Biochemist: The site on this target, a DUF1540 domain-containing protein, is built largely from loops that mix nonpolar side chains with charged groups and exposed backbone. How does a helical minibinder of 80 residues cover the greasy parts while accommodating the polar ones?

The target is: MQLPMITKCAVDACAYNREKACHAPAITVGDTGAMVAHCDTFHVAPMKGGNPAETGRVGACKVSDCSHNENLTCHAQGITVGFQSNGVDCLTYKARR

The starting binder is: MEELLRELGLEEVDVFKIAAFAIEYIGKEVGFEILVIGVDPNDEELIDGIYEFGLKKDPKYKNKRLIKKLIKEIIKEYFQ

Here is the predicted structure of the unmutated complex.
Amino acid sequence: MQLPMITKCAVDACAYNREKACHAPAITVGDTGAMVAHCDTFHVAPMKGGNPAETGRVGACKVSDCSHNENLTCHAQGITVGFQSNGVDCLTYKARR
Amino acid sequence: MEELLRELGLEEVDVFKIAAFAIEYIGKEVGFEILVIGVDPNDEELIDGIYEFGLKKDPKYKNKRLIKKLIKEIIKEYFQ
Repeated sequence: MQLPMITKCAVDACAYNREKACHAPAITVGDTGAMVAHCDTFHVAPMKGGNPAETGRVGACKVSDCSHNENLTCHAQGITVGFQSNGVDCLTYKARR
Repeated sequence: MEELLRELGLEEVDVFKIAAFAIEYIGKEVGFEILVIGVDPNDEELIDGIYEFGLKKDPKYKNKRLIKKLIKEIIKEYFQ
């Protein structure tokens, strides 16, 4: 497995969310807070976008203290996204030991 | 796309990183409606914008000529 899929996203308000799945071709994580696994691709719009035929993957993750992160690349088998700490975050984040 | 990745010294993961930058740039800075109606791989202004946005995110993607070609291929494959 080389690129983790986004297996579930609870954020129905996102323009890329269809039936609790992310349909953006790829997302970025961690760009806005450095210490927070924020989904940077989250976007609210009056209509849905993305690729309706396929769910997306994690393209880039800048959360360098996540145990799944190597070279700004996520190596988890898959991730889930939801609300956490008043934001839209990767819920699969796990701090390194 | 494989030949271009080889010439750039990039891997499949870089394809999805650039795709993520393109989605972010288009949705937040250009206009989400482009993602609904379809992204034009021949819109050079858009391609330039994606390139500059991605370069700000990761200097690894600095070869403008080849990275722009890669962006066009990514749009054709993933951004119908």

Structural biologist: We can compare candidates, each a mutation of the running best. All structures and outcomes here are computed rather than measured, with binding changes reflecting how a prediction model rates each interface.

Biochemist: Gain, loss or no change from A22S?

Structural biologist: A large predicted loss. Binder A22, in helix 2, has no steady target contact, yet with serine the binder cannot be placed reliably. A hydroxyl may disturb the binder's own packing or helix, but the contacts don't explain it.

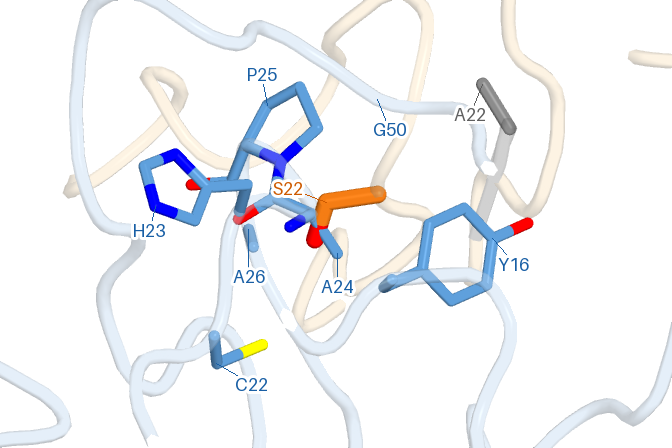
A22S overlaid on the earlier pose, with the old side chain gray, the new one orange, and target residues including Y16, P25 and A26 blue. Here and below, any dashes link polar atoms that lie close in one sampled model; a bond that most other predictions lack is treated as absent in the text.

Biochemist: After R65K, how well is this binder predicted to bind?

Structural biologist: About as well as before, by prediction. This helix 5 position keeps its positive charge, and neither side chain engages the target. The start remains the running best.

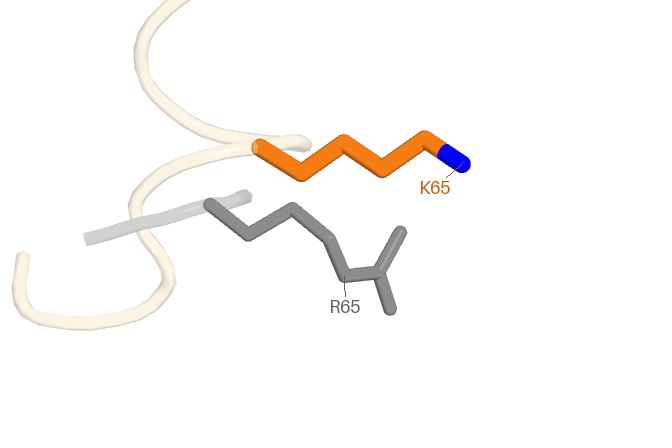
R65K, with no target residue close enough to draw.

Biochemist: Is the G54I candidate expected to bind less well than the running best?

Structural biologist: No, comparable binding is expected, so glycine stays. Neither residue holds a target contact from this spot in helix 4. Elsewhere, binder A20 gains target G59 while binder F16, I23 and K28 give up contacts, with no evident net effect.

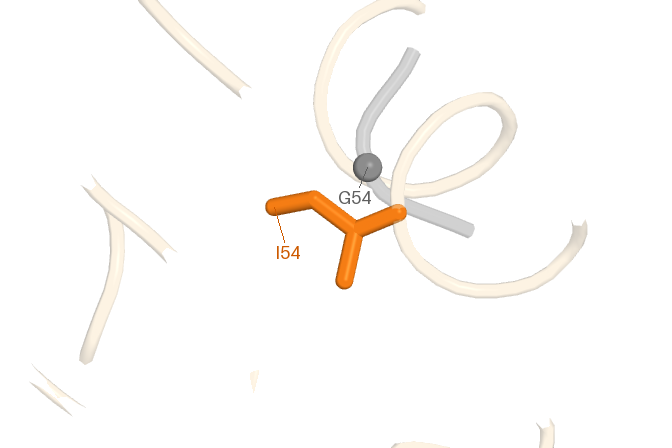
G54I, with no target residue within drawing range.

Biochemist: Is F32Y a gain, a loss or neither?

Structural biologist: A predicted loss. Binder F32, in helix 3, nestles among target A15, Y16, H43, A45, M47, K48 and G49. With tyrosine, the binding arrangement becomes uncertain. Plausibly the pocket lacks room or a hydrogen-bond partner for the added hydroxyl.

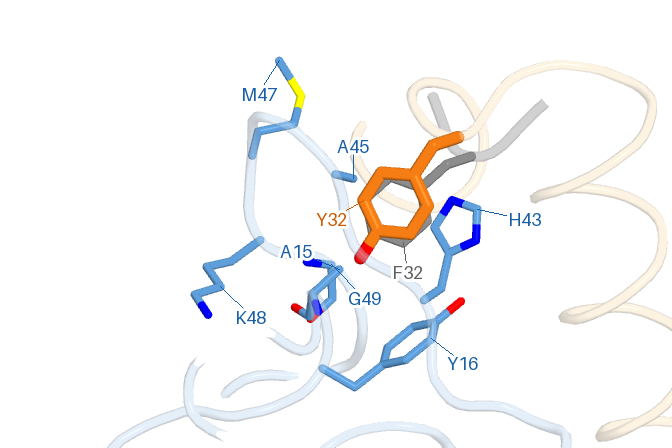
F32Y among target residues including Y16, H43 and M47.

Biochemist: How does the binder fare after K17Q?

Structural biologist: Its modelled binding is about the same. In helix 2, binder K17 lies against target G59 and A60 and hydrogen-bonds to T73. Glutamine keeps only the G59 contact, suggesting that the charge and hydrogen bond are dispensable here. Lysine is retained.

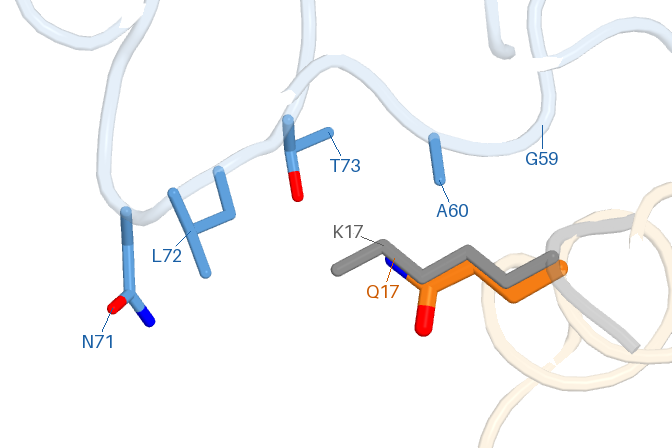
K17Q beside target G59, A60 and T73.

Biochemist: Is weaker binding predicted with A20N?

Structural biologist: Yes, much weaker binding is predicted. The methyl of binder A20, in helix 2, fits against target A26 and I27, and asparagine leaves no dependable model of the complex. I infer that the chains approach too closely for a larger, polar group.

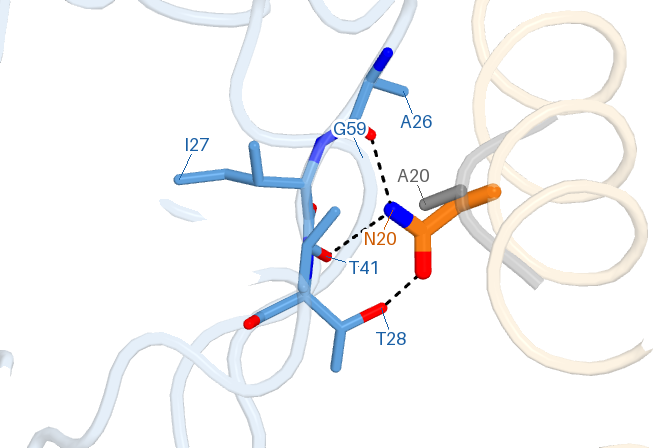
A20N facing target A26, I27 and T28.

Biochemist: Gain, loss or no change from V36E?

Structural biologist: A computed loss. Binder V36, in helix 3, rests on target M47, whereas the glutamate candidate has no convincing placement. A carboxylate is costly to strip of water and probably makes a poor partner for methionine.

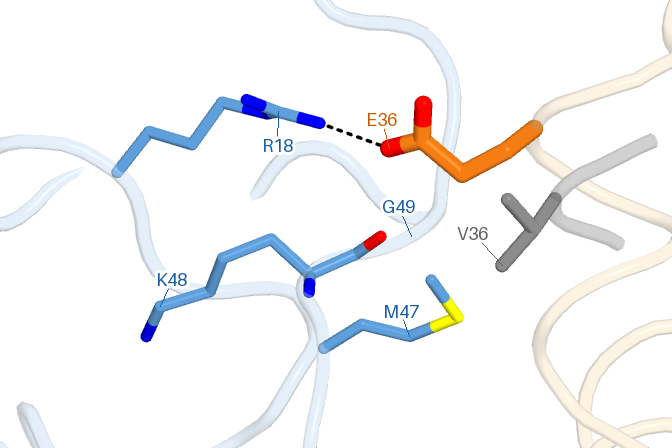
V36E near target R18, M47 and K48.

Biochemist: How well is the R6K candidate expected to bind?

Structural biologist: The prediction is about as well as before. Both residues are positive, and neither maintains contact with the target from helix 1. The starting binder is still the running best.

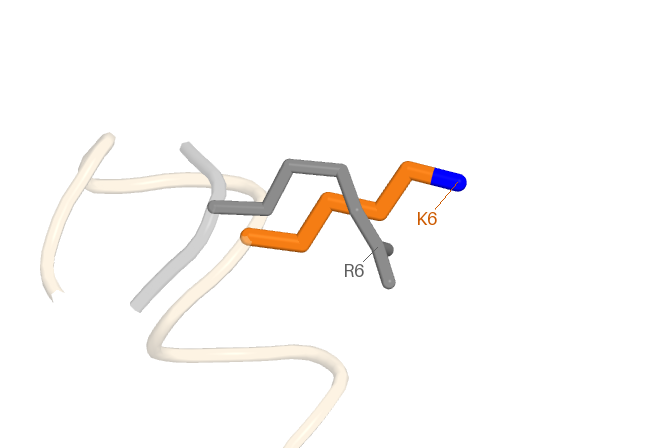
R6K, with no target residue near enough to show.

Biochemist: Is the K57Q candidate predicted to bind less well than the running best?

Structural biologist: No, better binding is predicted, and the mutation carries forward. Binder K57, in helix 4, forms a salt bridge with target D31 but also sits near the positive target K62. Glutamine gives up the bridge and hydrogen-bonds to K62, so relief of repulsion may outweigh the lost attraction. Among other shifts, binder K17 picks up target L72 and the backbone of N71.

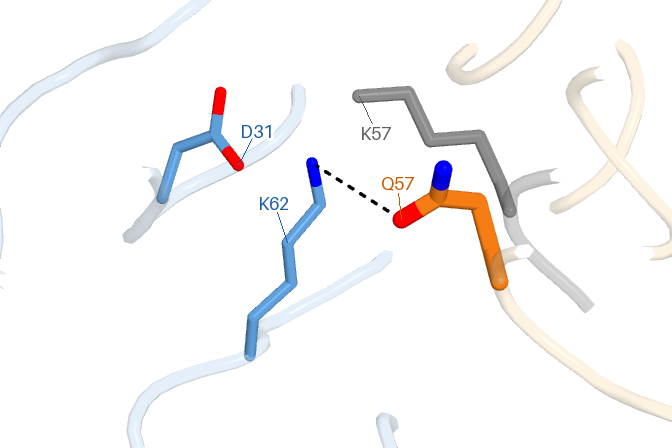
K57Q with target D31 and K62.

Biochemist: Does F32L bring a gain, a loss or no change?

Structural biologist: A large predicted loss. In the running best, binder F32 touches target A15, Y16, H43, A45 and M47, while leucine reaches only H43. The hydrogen bond from binder Q57 to target K62 also goes. Taken with tyrosine, this suggests that the pocket prefers a broad, flat ring without a polar tip.

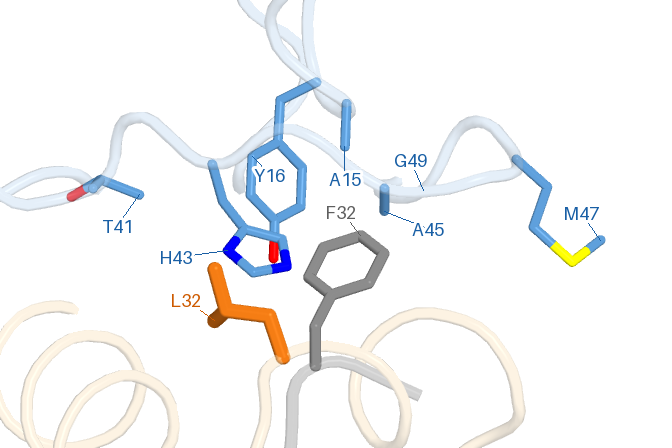
F32L among target A15, Y16, H43, A45 and M47.

Biochemist: After A19L, how well is this binder expected to bind?

Structural biologist: Better than before, according to the prediction, making this the running best. Binder A19, in helix 2, only grazes target A26, whereas leucine packs against it, and binder K17 adds packing with target T73. The longer nonpolar side chain probably fills space that alanine leaves open.

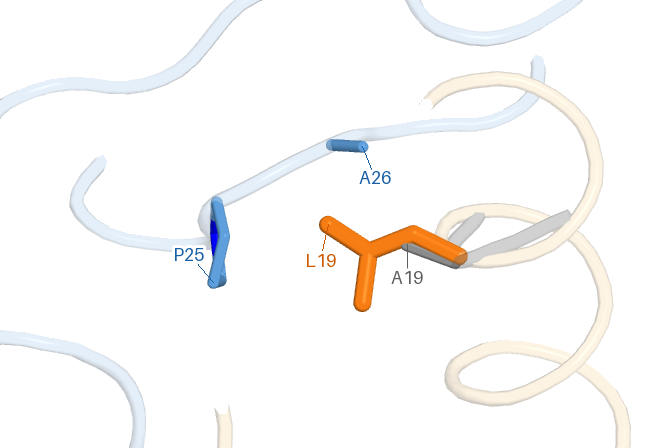
A19L next to target P25 and A26.

Biochemist: Would weaker binding be expected from G27Y?

Structural biologist: Yes, far weaker binding is expected. Binder G27, in helix 2, just brushes target H43. Tyrosine contacts target T41 and hydrogen-bonds to the D40 backbone, but binder A20 loses its packing with target I27 and its backbone hydrogen bond to target T28. The bulky ring may prop the helix away, costing more than its new contacts repay.

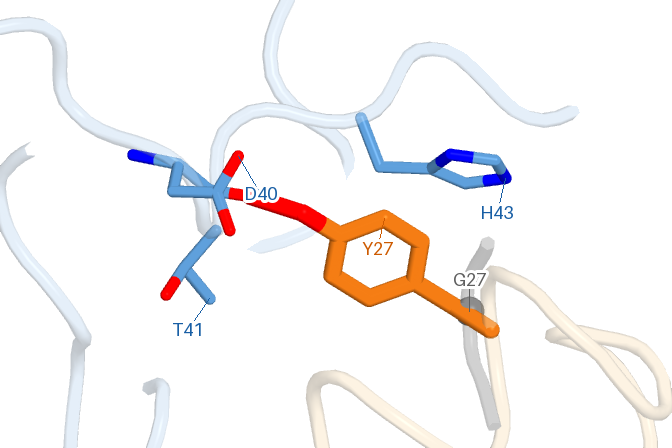
G27Y beside target D40, T41 and H43.

Biochemist: Gain, loss or no change from K17D?

Structural biologist: A large computed loss. Binder K17 now lies along target L72 and T73, hydrogen-bonding to T73 and the N71 backbone. Aspartate touches only target A60, and binder E24 loses its salt bridge to target K62. Since neutral glutamine is tolerated in the starting binder, aspartate's shortness or negative charge is a likelier cause than the missing positive charge alone.

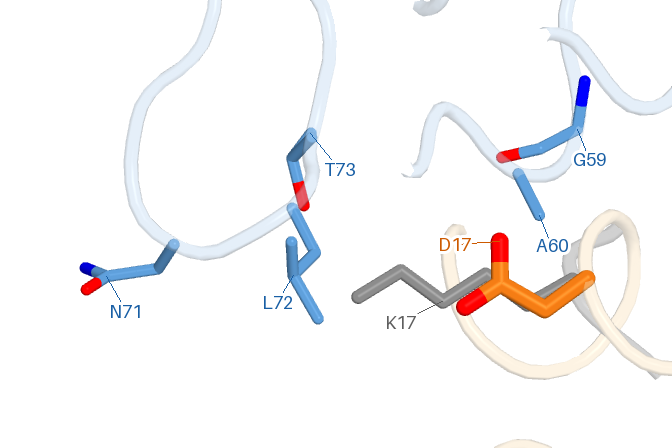
K17D with target A60, N71, L72 and T73.

Biochemist: How does binding look after I23V?

Structural biologist: It is predicted to be weaker. Both isoleucine and valine meet target P25 from helix 2, so no vanished contact explains this. Valine is one carbon smaller and may cover the proline ring less fully.

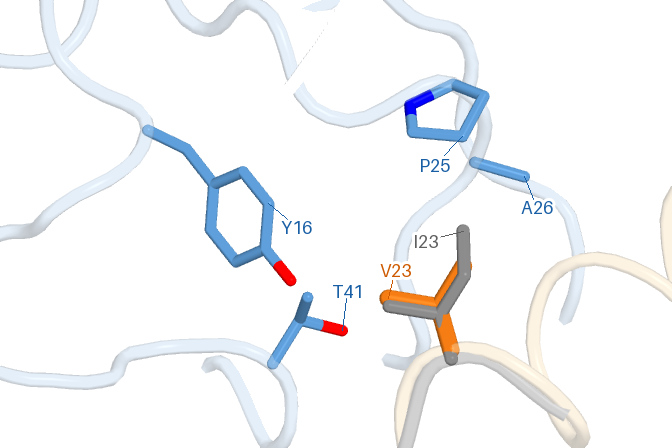
I23V near target Y16, P25 and A26.

Biochemist: Would you expect I23T to fall below the running best?

Structural biologist: Yes, weaker binding is predicted. The packing of binder I23 against target P25 gives way to glancing contact with Y16, P25, A26 and T41. Threonine is more polar, but valine also loses, so reduced nonpolar bulk is the simpler inference. Isoleucine stays.

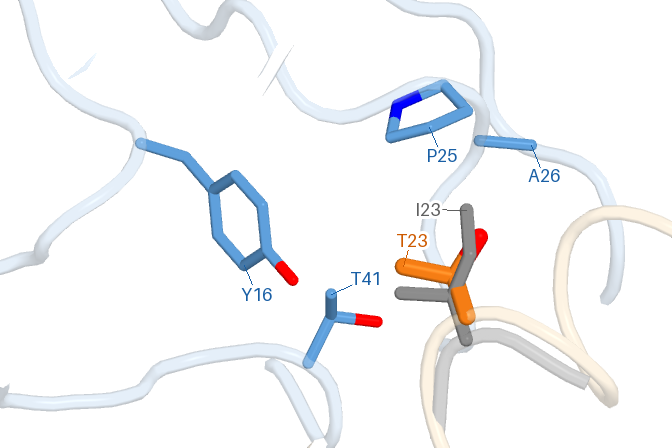
I23T with target Y16, P25, A26 and T41.

Biochemist: Is Q57D a gain, a loss or neither?

Structural biologist: Neither, as modelled, so glutamine stays. In the running best, binder Q57 only skims target K62 and L72, and aspartate makes no lasting contact. That hints that the benefit at this position comes from removing lysine more than from a particular hydrogen bond.

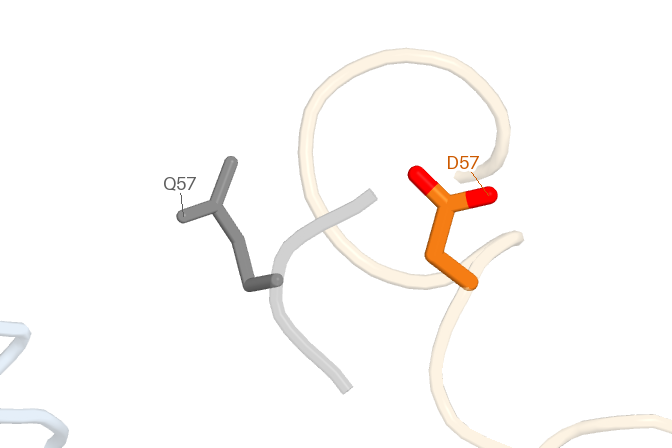
Q57D, with the old binder overlaid on the new pose and no target residue close enough to draw.

Biochemist: After Q57H, how well is the binder expected to bind?

Structural biologist: Predicted binding is about the same, and the mutation is not kept. Histidine trades glutamine's faint contacts for no steady ones, while binder K17 shifts toward target A60 and loses its hydrogen bonds. Glutamine, aspartate and histidine faring alike fits the idea that lysine's charge is unwelcome near target K62.

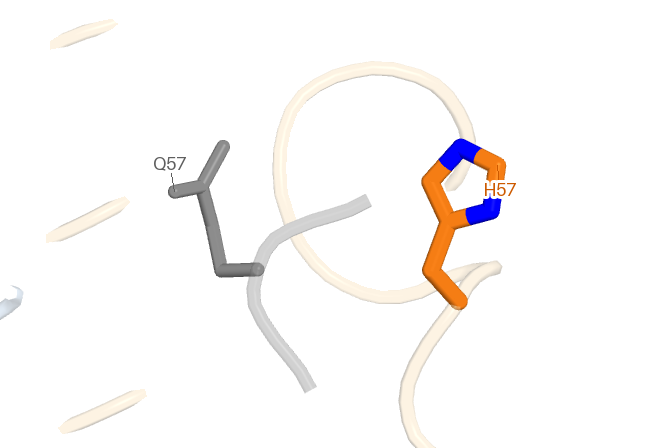
Q57H, with the old binder overlaid on the new pose and no target residue in drawing range.

Biochemist: Would the D58N candidate be expected to bind less well than the running best?

Structural biologist: No, better binding is expected, and it becomes the running best. This binder loop residue leans on target L72 both before and after, while binder K17 loses its hydrogen bond to the target N71 backbone. The contacts offer no clear explanation, though a neutral amide may sit more comfortably against leucine than a carboxylate does.

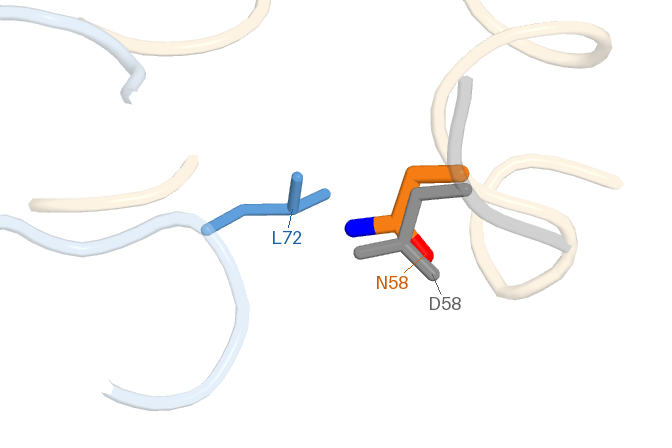
D58N beside target L72.

Biochemist: Which candidate is best overall?

Structural biologist: The one carrying A19L+K57Q+D58N. It is predicted to bind far better than the start, and its interface is modelled with confidence.

Its sequence is: MEELLRELGLEEVDVFKILAFAIEYIGKEVGFEILVIGVDPNDEELIDGIYEFGLKQNPKYKNKRLIKKLIKEIIKEYFQ

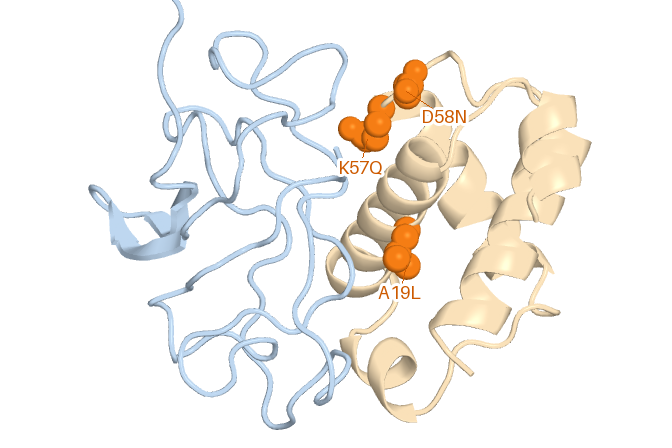
The whole final complex, with the target pale blue, the binder pale orange and the A19L+K57Q+D58N side chains as orange spheres.

Biochemist: So what does this target want from a binder?

Structural biologist: The predictions favor a closely seated helix 2 with side chains sized to the available space. On the binder, that means small alanine at 20 against target A26 and I27, larger leucine at 19 on target A26, and isoleucine at 23 on target P25. From helix 3, they favor phenylalanine at 32 in the pocket around target Y16, H43 and M47, with nonpolar valine at 36 alongside.

Around that core, binder position 17 suits a long polar side chain, and binder E24 is modelled bonding to target T28 and K62, though no candidate tests it. Neutral asparagine is favored over aspartate at binder position 58, beside target L72.

On the binder, the predictions argue against lysine at 57, acids at 17 or 36, serine at 22, asparagine at 20, a bulky ring at 27, smaller side chains at 23, and either losing the ring at 32 or adding a hydroxyl to it.